# Mutating a minibinder against a pyridoxamine 5'-phosphate oxidase family protein

The target is a pyridoxamine 5'-phosphate oxidase family protein from Bacillaceae.

Target sequence: MILDHTVVNFLQRTEPLFIHLAVSNVDRHPISVRGFGVKIDDGIDCLNIYILKAQTEKVLSYLSSGNGVVACLFTDGFSNESYQIKGKFINYKASTREDLEILTGYRKSSLILFPKMYAKFPLSTAICDVISYKAEEIFVQTPGPYAGSKYQKGDAINDS

Starting binder sequence: MKVIEQTIEVDGITLRIVPVIDDDDDDELIVYMFPDPDNAEVDYFDPDTGEFVTETVPSSEVVL

Modelled complex:
């Protein structure tokens, strides 16, 4: 399992969490879109990233013409503690009623830093799609001497 | 205003990402992305439409 308890707790409990989902195309041109939530299927190392529906077509176009590689940067909006989680695209779907709790929670936590913007931006299941990918590698991206280094598991010591 | 420059590496390609917090009018996060030396992409919230917008501008026009 790539997603250990330390990383899962960071992703689930950090408020606000800044999310950037990056993909590239066949011409090696990269793009990034911001994410508005994450749902974790940690038993299978699957990350479900909520992105704006208006941006989904471009993201999918890049994934289909490229190698299906996804990288997400997750940053604690207060501490700047950051992880980059790389992997492979699985599928996408439209947000449904079952995604409402994730999006509502994300909007509520983001109101802490951006109250005026999120008062005007009604983040909802109607405007989001979900990009799912399988996590394969984790890197520490917290600014400092270890930025870009491979994550050392903080669990029960590398699965004895 | 706090600027935390970071990078994402996707498929061996480095993308510089510069999130900027703008405190002036609406307290928003503006994200500058630099996919190549000549171009920047700017992701921001448009309060007039209530939508997020991504625009491509020459990187020479970006002042951080």
């Amino acid at each position: 399992m790539i997603l250990d308890h330390t990383v899962v707790n960071f992703l689930q409990r950090t408020e606000p969490l800044f999310i950037h989902l990056a993909v590239s195309n066949v011409d090696r041109h990269p793009i990034s879109v911001r994410g508005f939530g994450v749902k974790i299927d940690d038993g299978i190392d699957c990350l479900n990233i909520y992105i704006l529906k208006a941006q989904t077509e471009k993201v999918l176009s890049y994934l289909s013409s490229g190698n299906g590689v996804v990288a997400c940067l997750f940053t604690d909006g207060f501490s700047n503690e950051s992880y980059q989680i790389k992997g492979k695209f699985i599928n996408y779907k439209a947000s449904t009623r079952e995604d409402l709790e994730i999006l509502t929670g994300y909007r509520k936590s983001s109101l802490i830093l951006f109250p005026k913007m999120y008062a005007k931006f009604p983040l909802s299941t109607a405007i989001c799609d979900v990009i799912s990918y399988k996590a394969e590698e984790i890197f520490v991206q917290t600014p400092g001497p270890y930025a870009g280094s491979k994550y050392q598991k903080g669990d029960a010591i590398n699965d004895s | 205003m706090k600027v935390i420059e970071q990078t994402i590496e996707v498929d061996g390609i480095t993308l510089r990402i510069v999130p900027v917090i703008d405190d002036d009018d609406d307290d928003e996060l503006i994200v500058y992305m630099f996919p190549d030396p000549d171009n920047a992409e700017v992701d921001y919230f448009d309060p007039d439409t209530g939508e997020f917008v991504t625009e491509t501008v020459p990187s020479s026009e970006v002042v951080l």

The structures and changes in binding described here are computed predictions, not measurements.

## 1. F34Y

The starting binder is our first working design. F34Y adds a hydroxyl to its Phe34, a strand 3 residue with no lasting target contact. The mutant's predicted interaction loses strength against the working design. Tyr34 lies against the target's Pro30 and Ile31 and hydrogen bonds to the Ser32 backbone, but binder Ile8, Asp11 and Leu15 each lose some packing, which may outweigh the gain.

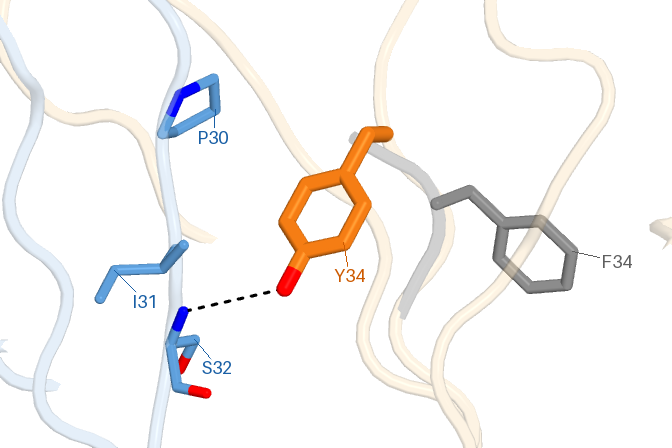
F34Y, with the old side chain in gray, the new one in orange, and target Pro30, Ile31 and Ser32 in blue. Each close-up shows one of several predicted models, with close polar atoms joined by dashes; some don't hold up in repeat predictions, and the text doesn't count them.

## 2. I17T

Binder Ile17, in strand 2, rests against the target's His20. In terms of predicted binding, I17T makes the binder inferior to the working design. Thr17 makes no stable contact, and binder Ile8 also lets go of His20. A smaller, more polar side chain probably leaves this histidine poorly covered.

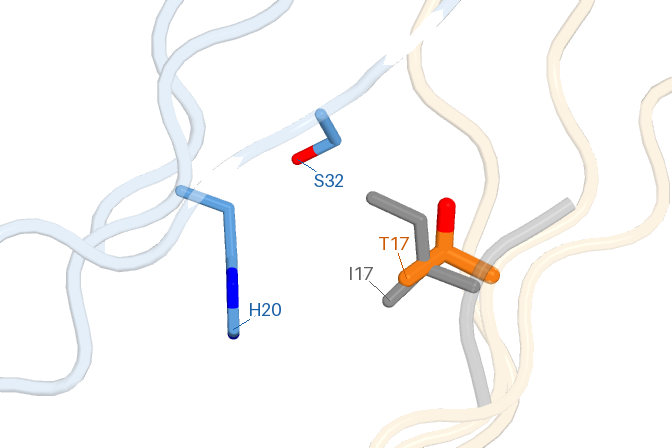
I17T with target His20 and Ser32.

## 3. E9Q and D11N

Two binder acids become amides. Glu9, in strand 1, forms a backbone hydrogen bond to target Gln84 and a salt bridge with Lys86, while loop residue Asp11 contacts target Asn67 and Val69. Carrying both mutations, the binder is predicted to bind like the working design, which stays unchanged. Gln9 trades the salt bridge for a backbone hydrogen bond to Lys86, and Asn11 adds bonds to target Ser24 and Arg28. Gains and losses may cancel.

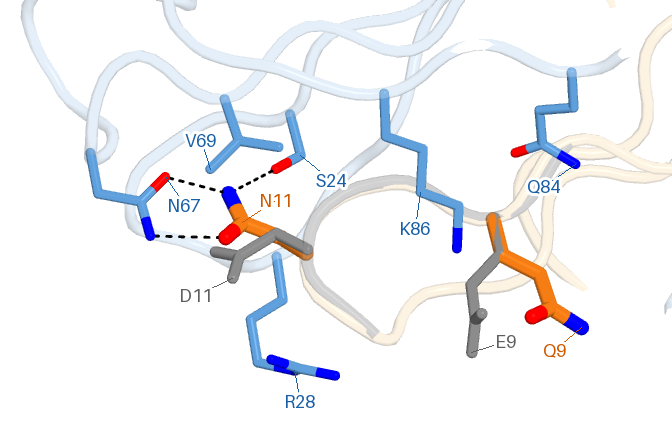
E9Q and D11N with target Ser24, Arg28, Asn67, Val69, Gln84 and Lys86.

## 4. F45A

Binder Phe45, in strand 4, sits against the target's Met117, Lys120 and Phe121. The F45A change hurts predicted binding. Ala45 reaches only Met117, so a methyl group seems too small to cover this largely nonpolar patch.

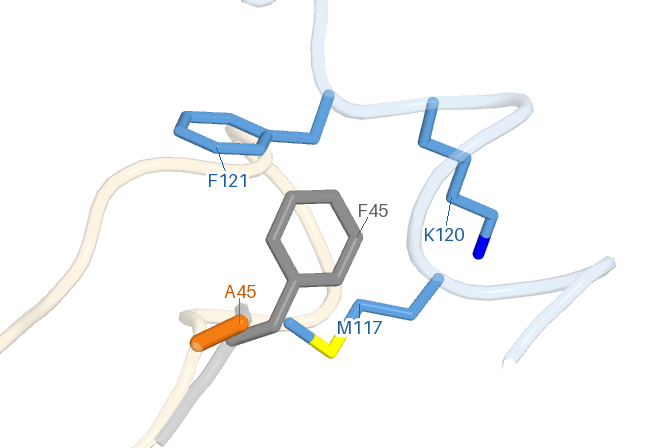
F45A with target Met117, Lys120 and Phe121.

## 5. G12I

Gly12, in a binder loop, only grazes target Arg28. The G12I mutant's computed interaction loses a great deal of strength against the working design. Ile12 does lean on Arg28, but binder Val10 and Leu15 lose contact with target Ala71 and Ile31, respectively. Glycine permits backbone angles that isoleucine resists, and this turn may need them.

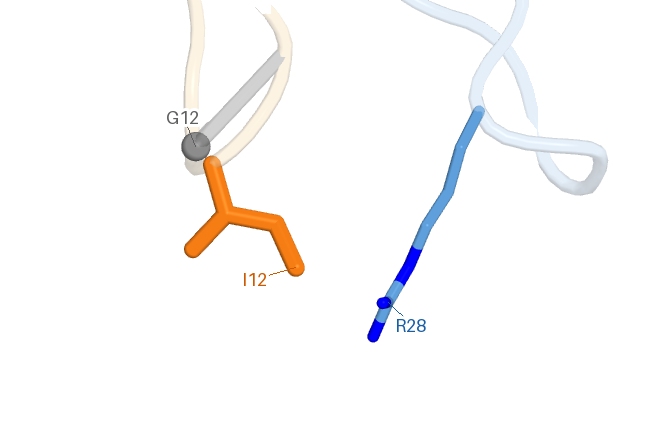
G12I beside target Arg28.

## 6. E41Q

Binder Glu41, in strand 4, brushes the target's His29 and Ile31. For predicted binding, E41Q leaves the binder inferior to the working design. Gln41 remains marginal, so its own contacts do not explain the result. Elsewhere, binder Asp11 loses target Val69, and binder Leu15 loses Ile31.

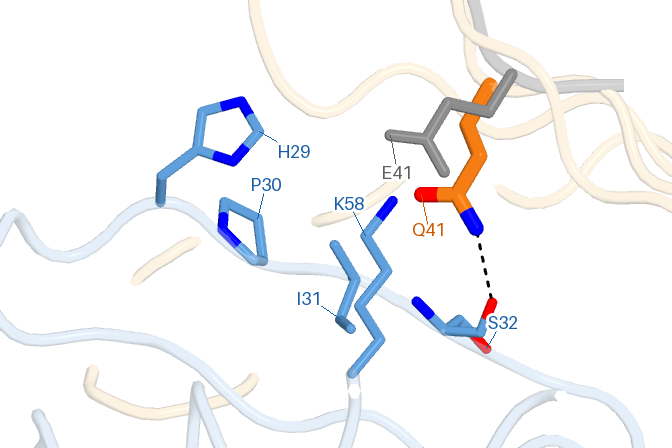
E41Q with target His29, Pro30, Ile31, Ser32 and Lys58.

## 7. E9F

Binder Glu9, the partner of target Gln84 and Lys86, now becomes aromatic. With E9F, the binder is expected to bind worse than the working design. Phe9 makes backbone hydrogen bonds to both residues but cannot form the salt bridge. Mutant 3 lost that bridge without a net penalty, so either D11N compensated there or this site tolerates a polar amide better than a ring.

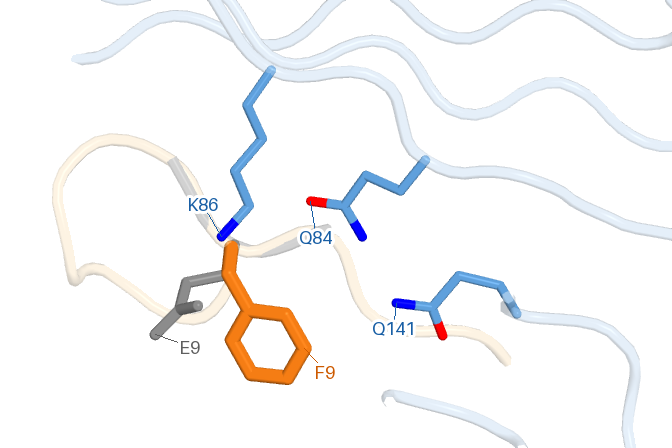
E9F with target Gln84, Lys86 and Gln141.

## 8. D36H

Asp36, in a binder loop, makes only glancing contact with target His29. The D36H change is neutral for predicted binding and is not kept. His36 finds no steady partner, which suggests that this side chain contributes little.

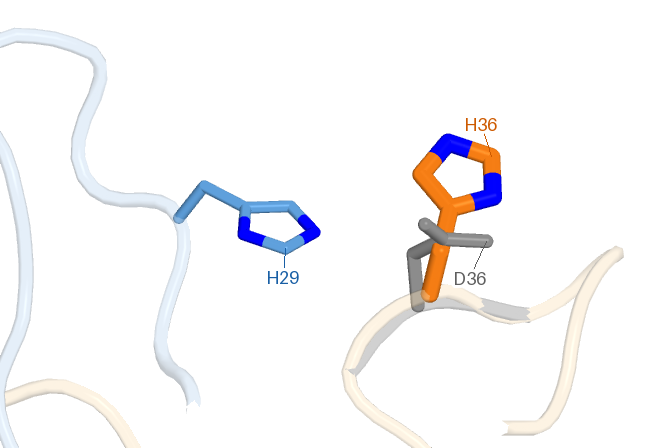
D36H near target His29.

## 9. Q6N and T7S

Both mutations trim side chains in binder strand 1. Gln6 lies against target Leu73 and hydrogen bonds to Thr75 and Ser82, while Thr7 skims target Leu73, Gln84 and Gln141. The mutant's predicted interaction gains strength, and it becomes the working design. Asn6 keeps Leu73 but bonds instead to the Gln141 backbone, while Ser7 stays peripheral. Binder Asp27 also gains contact with target Phe114. The shorter amide may fit better, although the pair does not let us assign credit.

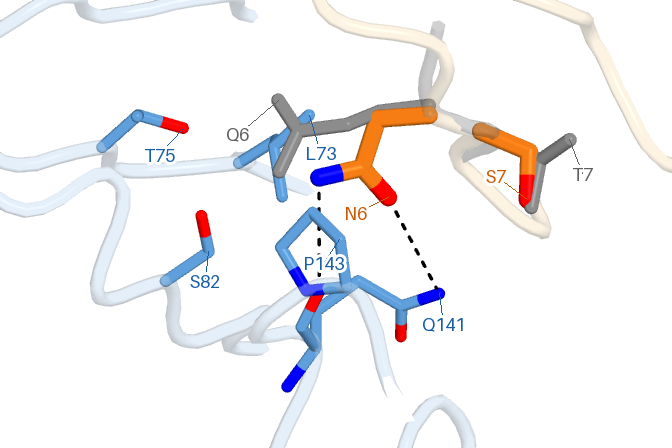
Q6N and T7S with target Leu73, Thr75, Ser82, Gln141 and Pro143.

## 10. N6Q and L15I

Binder Asn6, bonded to target Gln141, reverts to glutamine. Leu15, which spans target Pro30, Ile31 and Ser32 from strand 2, becomes isoleucine. In modelled binding, the pair makes the binder far inferior to the working design. Gln6 exchanges Gln141 for target Thr75 and Ser82, and Ile15 misses Ser32. Either change could be costly.

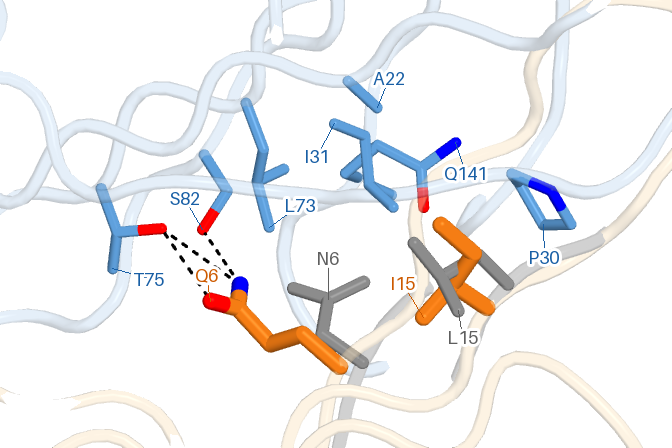
N6Q and L15I with target Ala22, Pro30, Ile31, Leu73, Thr75, Ser82 and Gln141.

## 11. I4F and I21F

Two binder isoleucines become phenylalanines. Loop residue Ile4 touches target Asn80, and Ile21, in strand 2, touches target Phe18 and Phe114. Carrying both, the binder is predicted to bind worse than the working design. Phe4 adds a backbone hydrogen bond to Asn80 and reaches target Pro143, while Phe21 keeps Phe114 but loses Phe18. At least one ring seems to fit poorly, but this mutant cannot tell us which.

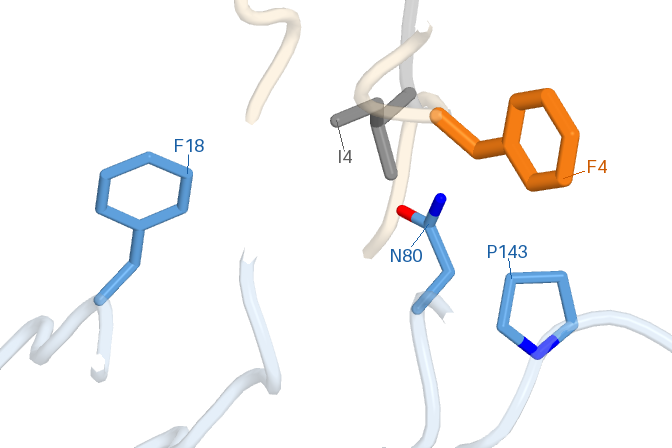
I4F with target Phe18, Asn80 and Pro143.

## 12. F52W

Binder Phe52, in strand 5, nestles among the target's Arg34, Phe36, Leu52, Met117 and Phe121. The F52W change is computed to hurt binding. Trp52 keeps the same neighbors, but binder Asp27 loses its contacts with target Phe114, Pro115 and Lys116. The larger ring may shift how the binder sits against that stretch.

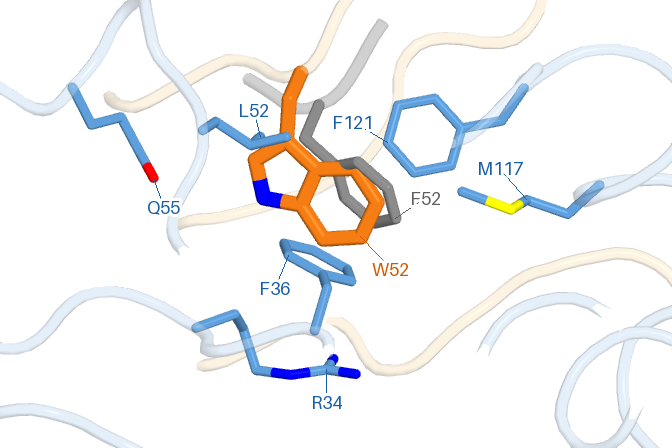
F52W with target Arg34, Phe36, Leu52, Gln55, Met117 and Phe121.

## 13. N6Q and P35S

Binder Asn6, the partner of target Gln141, is mutated along with Pro35, a loop residue resting on target His29 and Pro30. The predicted interaction is much weaker than that of the working design. Ser35 keeps both neighbors and adds a hydrogen bond to His29, while Gln6 again leaves Gln141. The lost bond, the loss of proline's rigidity, or both may be responsible.

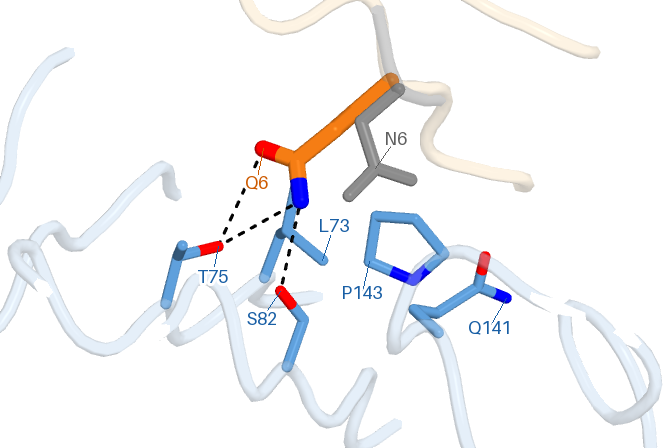
N6Q with target Leu73, Thr75, Ser82, Gln141 and Pro143.

## 14. D11N and F52S

In the working design, Asp11 forms a salt bridge and a backbone hydrogen bond with target Arg28 and also bonds to Asn67. Binder Phe52 fills the site around target Phe36 and Phe121. For predicted binding, D11N with F52S makes the binder far inferior. Asn11 loses the salt bridge but remains well hydrogen bonded, whereas Ser52 scarcely reaches target Leu52 and Gln55. Since D11N was tolerated in mutant 3, the missing ring is the likelier cause, though it is not isolated.

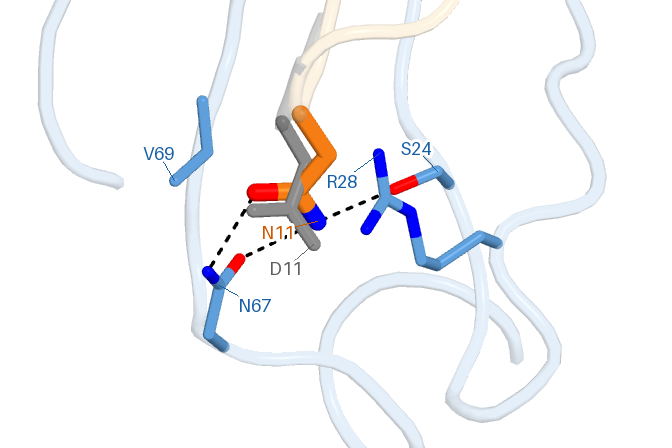
D11N with target Ser24, Arg28, Asn67 and Val69.

## 15. N6T and I13D

Binder Asn6 contacts target Leu73 and Gln141, and Ile13, in binder strand 2, lies along target Arg28 and Pro30. Carrying N6T and I13D, the binder is expected to bind worse than the working design. Asp13 gains a salt bridge with Arg28 and a hydrogen bond to target Ser24, while Thr6 retains only Leu73. The new polar contacts may not repay the cost of stripping water from a charge and losing the Asn6 bond.

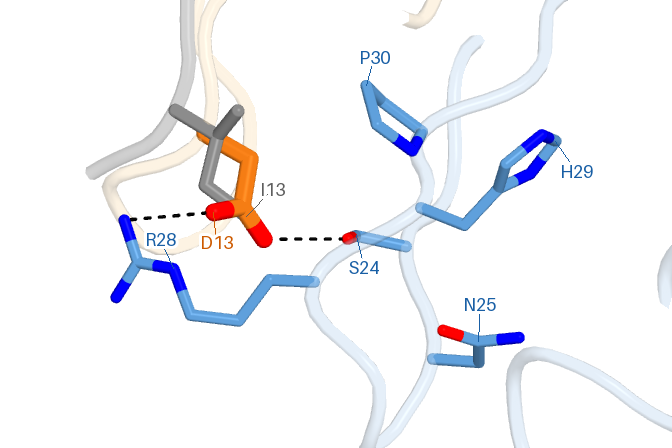
I13D with target Ser24, Asn25, Arg28, His29 and Pro30.

## 16. S7H and D11S

Binder Ser7 lightly touches target Leu73, Gln84 and Gln141, while binder Asp11 holds target Arg28 and Asn67. Together, S7H and D11S hurt predicted binding. His7 makes a backbone hydrogen bond to Gln141, and Ser11 bonds to target Ser24 and Asn67 but releases Arg28. That release is a plausible cost, though the bulkier histidine could also matter.

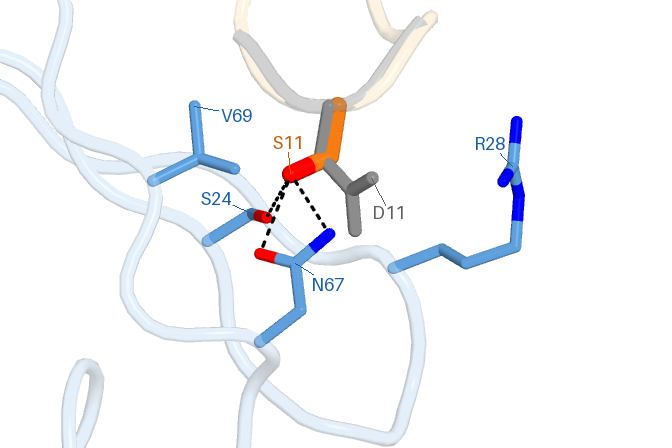
D11S with target Ser24, Arg28, Asn67 and Val69.

## 17. L15I

Binder Leu15, lying across target Pro30, Ile31 and Ser32, is now mutated alone. The L15I mutant's modelled interaction loses strength against the working design. Ile15 again misses Ser32, probably because it branches closer to the backbone. The drop is smaller than in mutant 10, which suggests that N6Q did additional harm there.

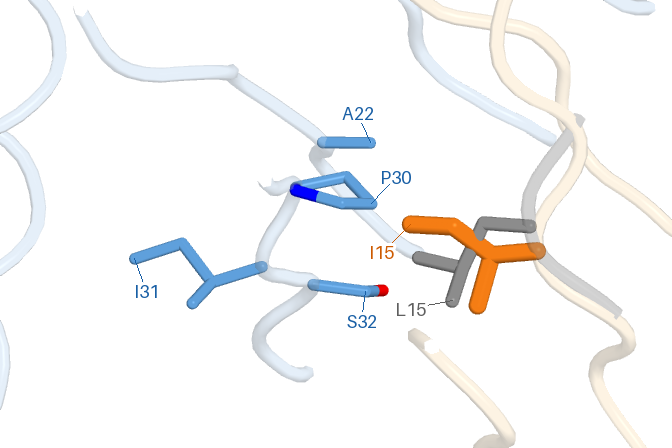
L15I with target Ala22, Pro30, Ile31 and Ser32.

## 18. N6E and D11N

Binder Asn6, bonded to the target's Gln141 backbone, becomes an acid, and binder Asp11, paired with target Arg28, becomes an amide. In computed binding, the mutant is far inferior to the working design. Glu6 touches only target Leu73, and Asn11 bonds to target Ser24 and Asn67 without holding Arg28. A charged glutamate side chain cannot donate a hydrogen bond as asparagine does, which may explain part of the loss.

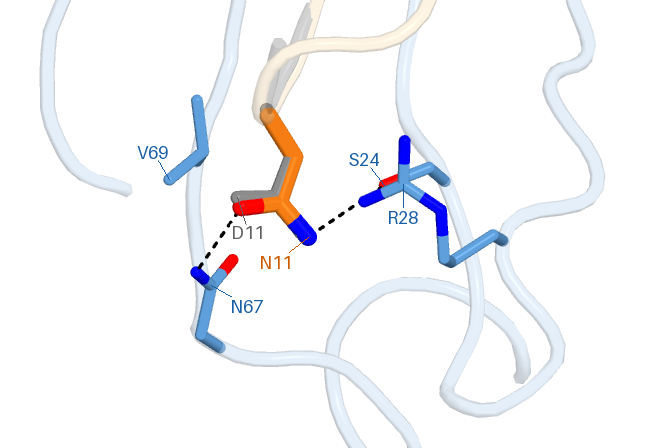
D11N amid target Ser24, Arg28, Asn67 and Val69.

## 19. I4F

Binder Ile4, whose loop position puts it against target Asn80, becomes phenylalanine while binder Ile21 stays in place. Carrying I4F, the binder is predicted to bind better than the working design, and the mutation is kept. Phe4 contacts target Phe18 and Gly77 as well as Asn80, probably burying more surface. Binder Ser7 gains a backbone bond to target Gln141, and binder Pro19 meets target His20. The loss in mutant 11 therefore points to I21F, alone or in combination with Phe4.

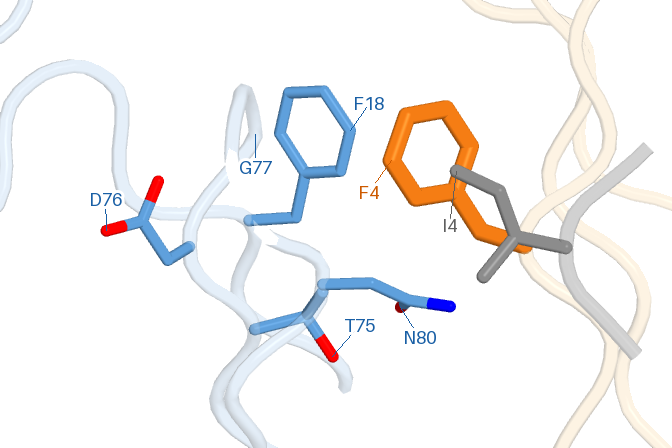
I4F with target Phe18, Thr75, Asp76, Gly77 and Asn80.

## What this target wants from a binder

The best design carries I4F, Q6N and T7S. It is predicted to bind far better than the starting binder, and its interface is modelled with confidence.

Final sequence: MKVFENSIEVDGITLRIVPVIDDDDDDELIVYMFPDPDNAEVDYFDPDTGEFVTETVPSSEVVL

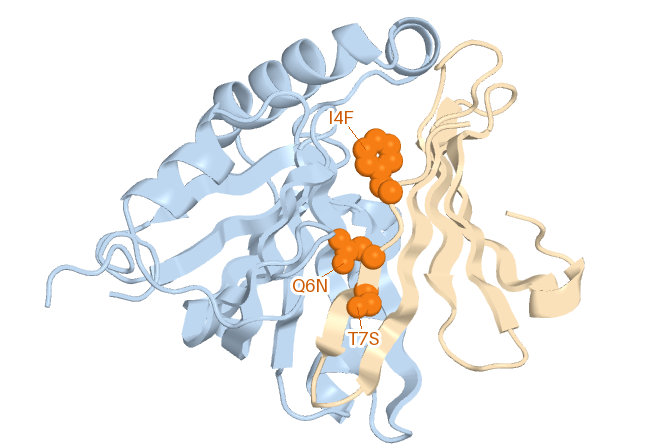
The final complex, with the target in pale blue, the binder in pale orange, and the I4F, Q6N and T7S side chains as orange spheres.

The predictions favor phenylalanine at binder positions 4, 45 and 52. Phe4 covers the target around Phe18 and Asn80, while Phe45 and Phe52 share the patch around target Met117 and Phe121. Size and shape matter: alanine at 45 and tryptophan at 52 both fare worse, leucine beats isoleucine at 15, and isoleucine beats threonine at 17. Binder Ile8, Val10 and Leu29 supply further nonpolar contact, and Asp43 forms a salt bridge with target Arg34, but these positions remain untested.

Among the binder's polar positions, the predictions favor asparagine at 6, within reach of the target's Gln141 backbone, alongside serine at 7. The acids at 9 and 11 are worth keeping, although a pair of amides does about as well in the starting binder. Glycine is preferred to isoleucine in the turn at 12, and glutamate to glutamine at 41.

The predictions argue against phenylalanine at 9, phenylalanine at 21 alongside Phe4, and tyrosine at 34. Several mutants gain hydrogen bonds yet lose predicted strength, so each new contact should be weighed against the ones it displaces.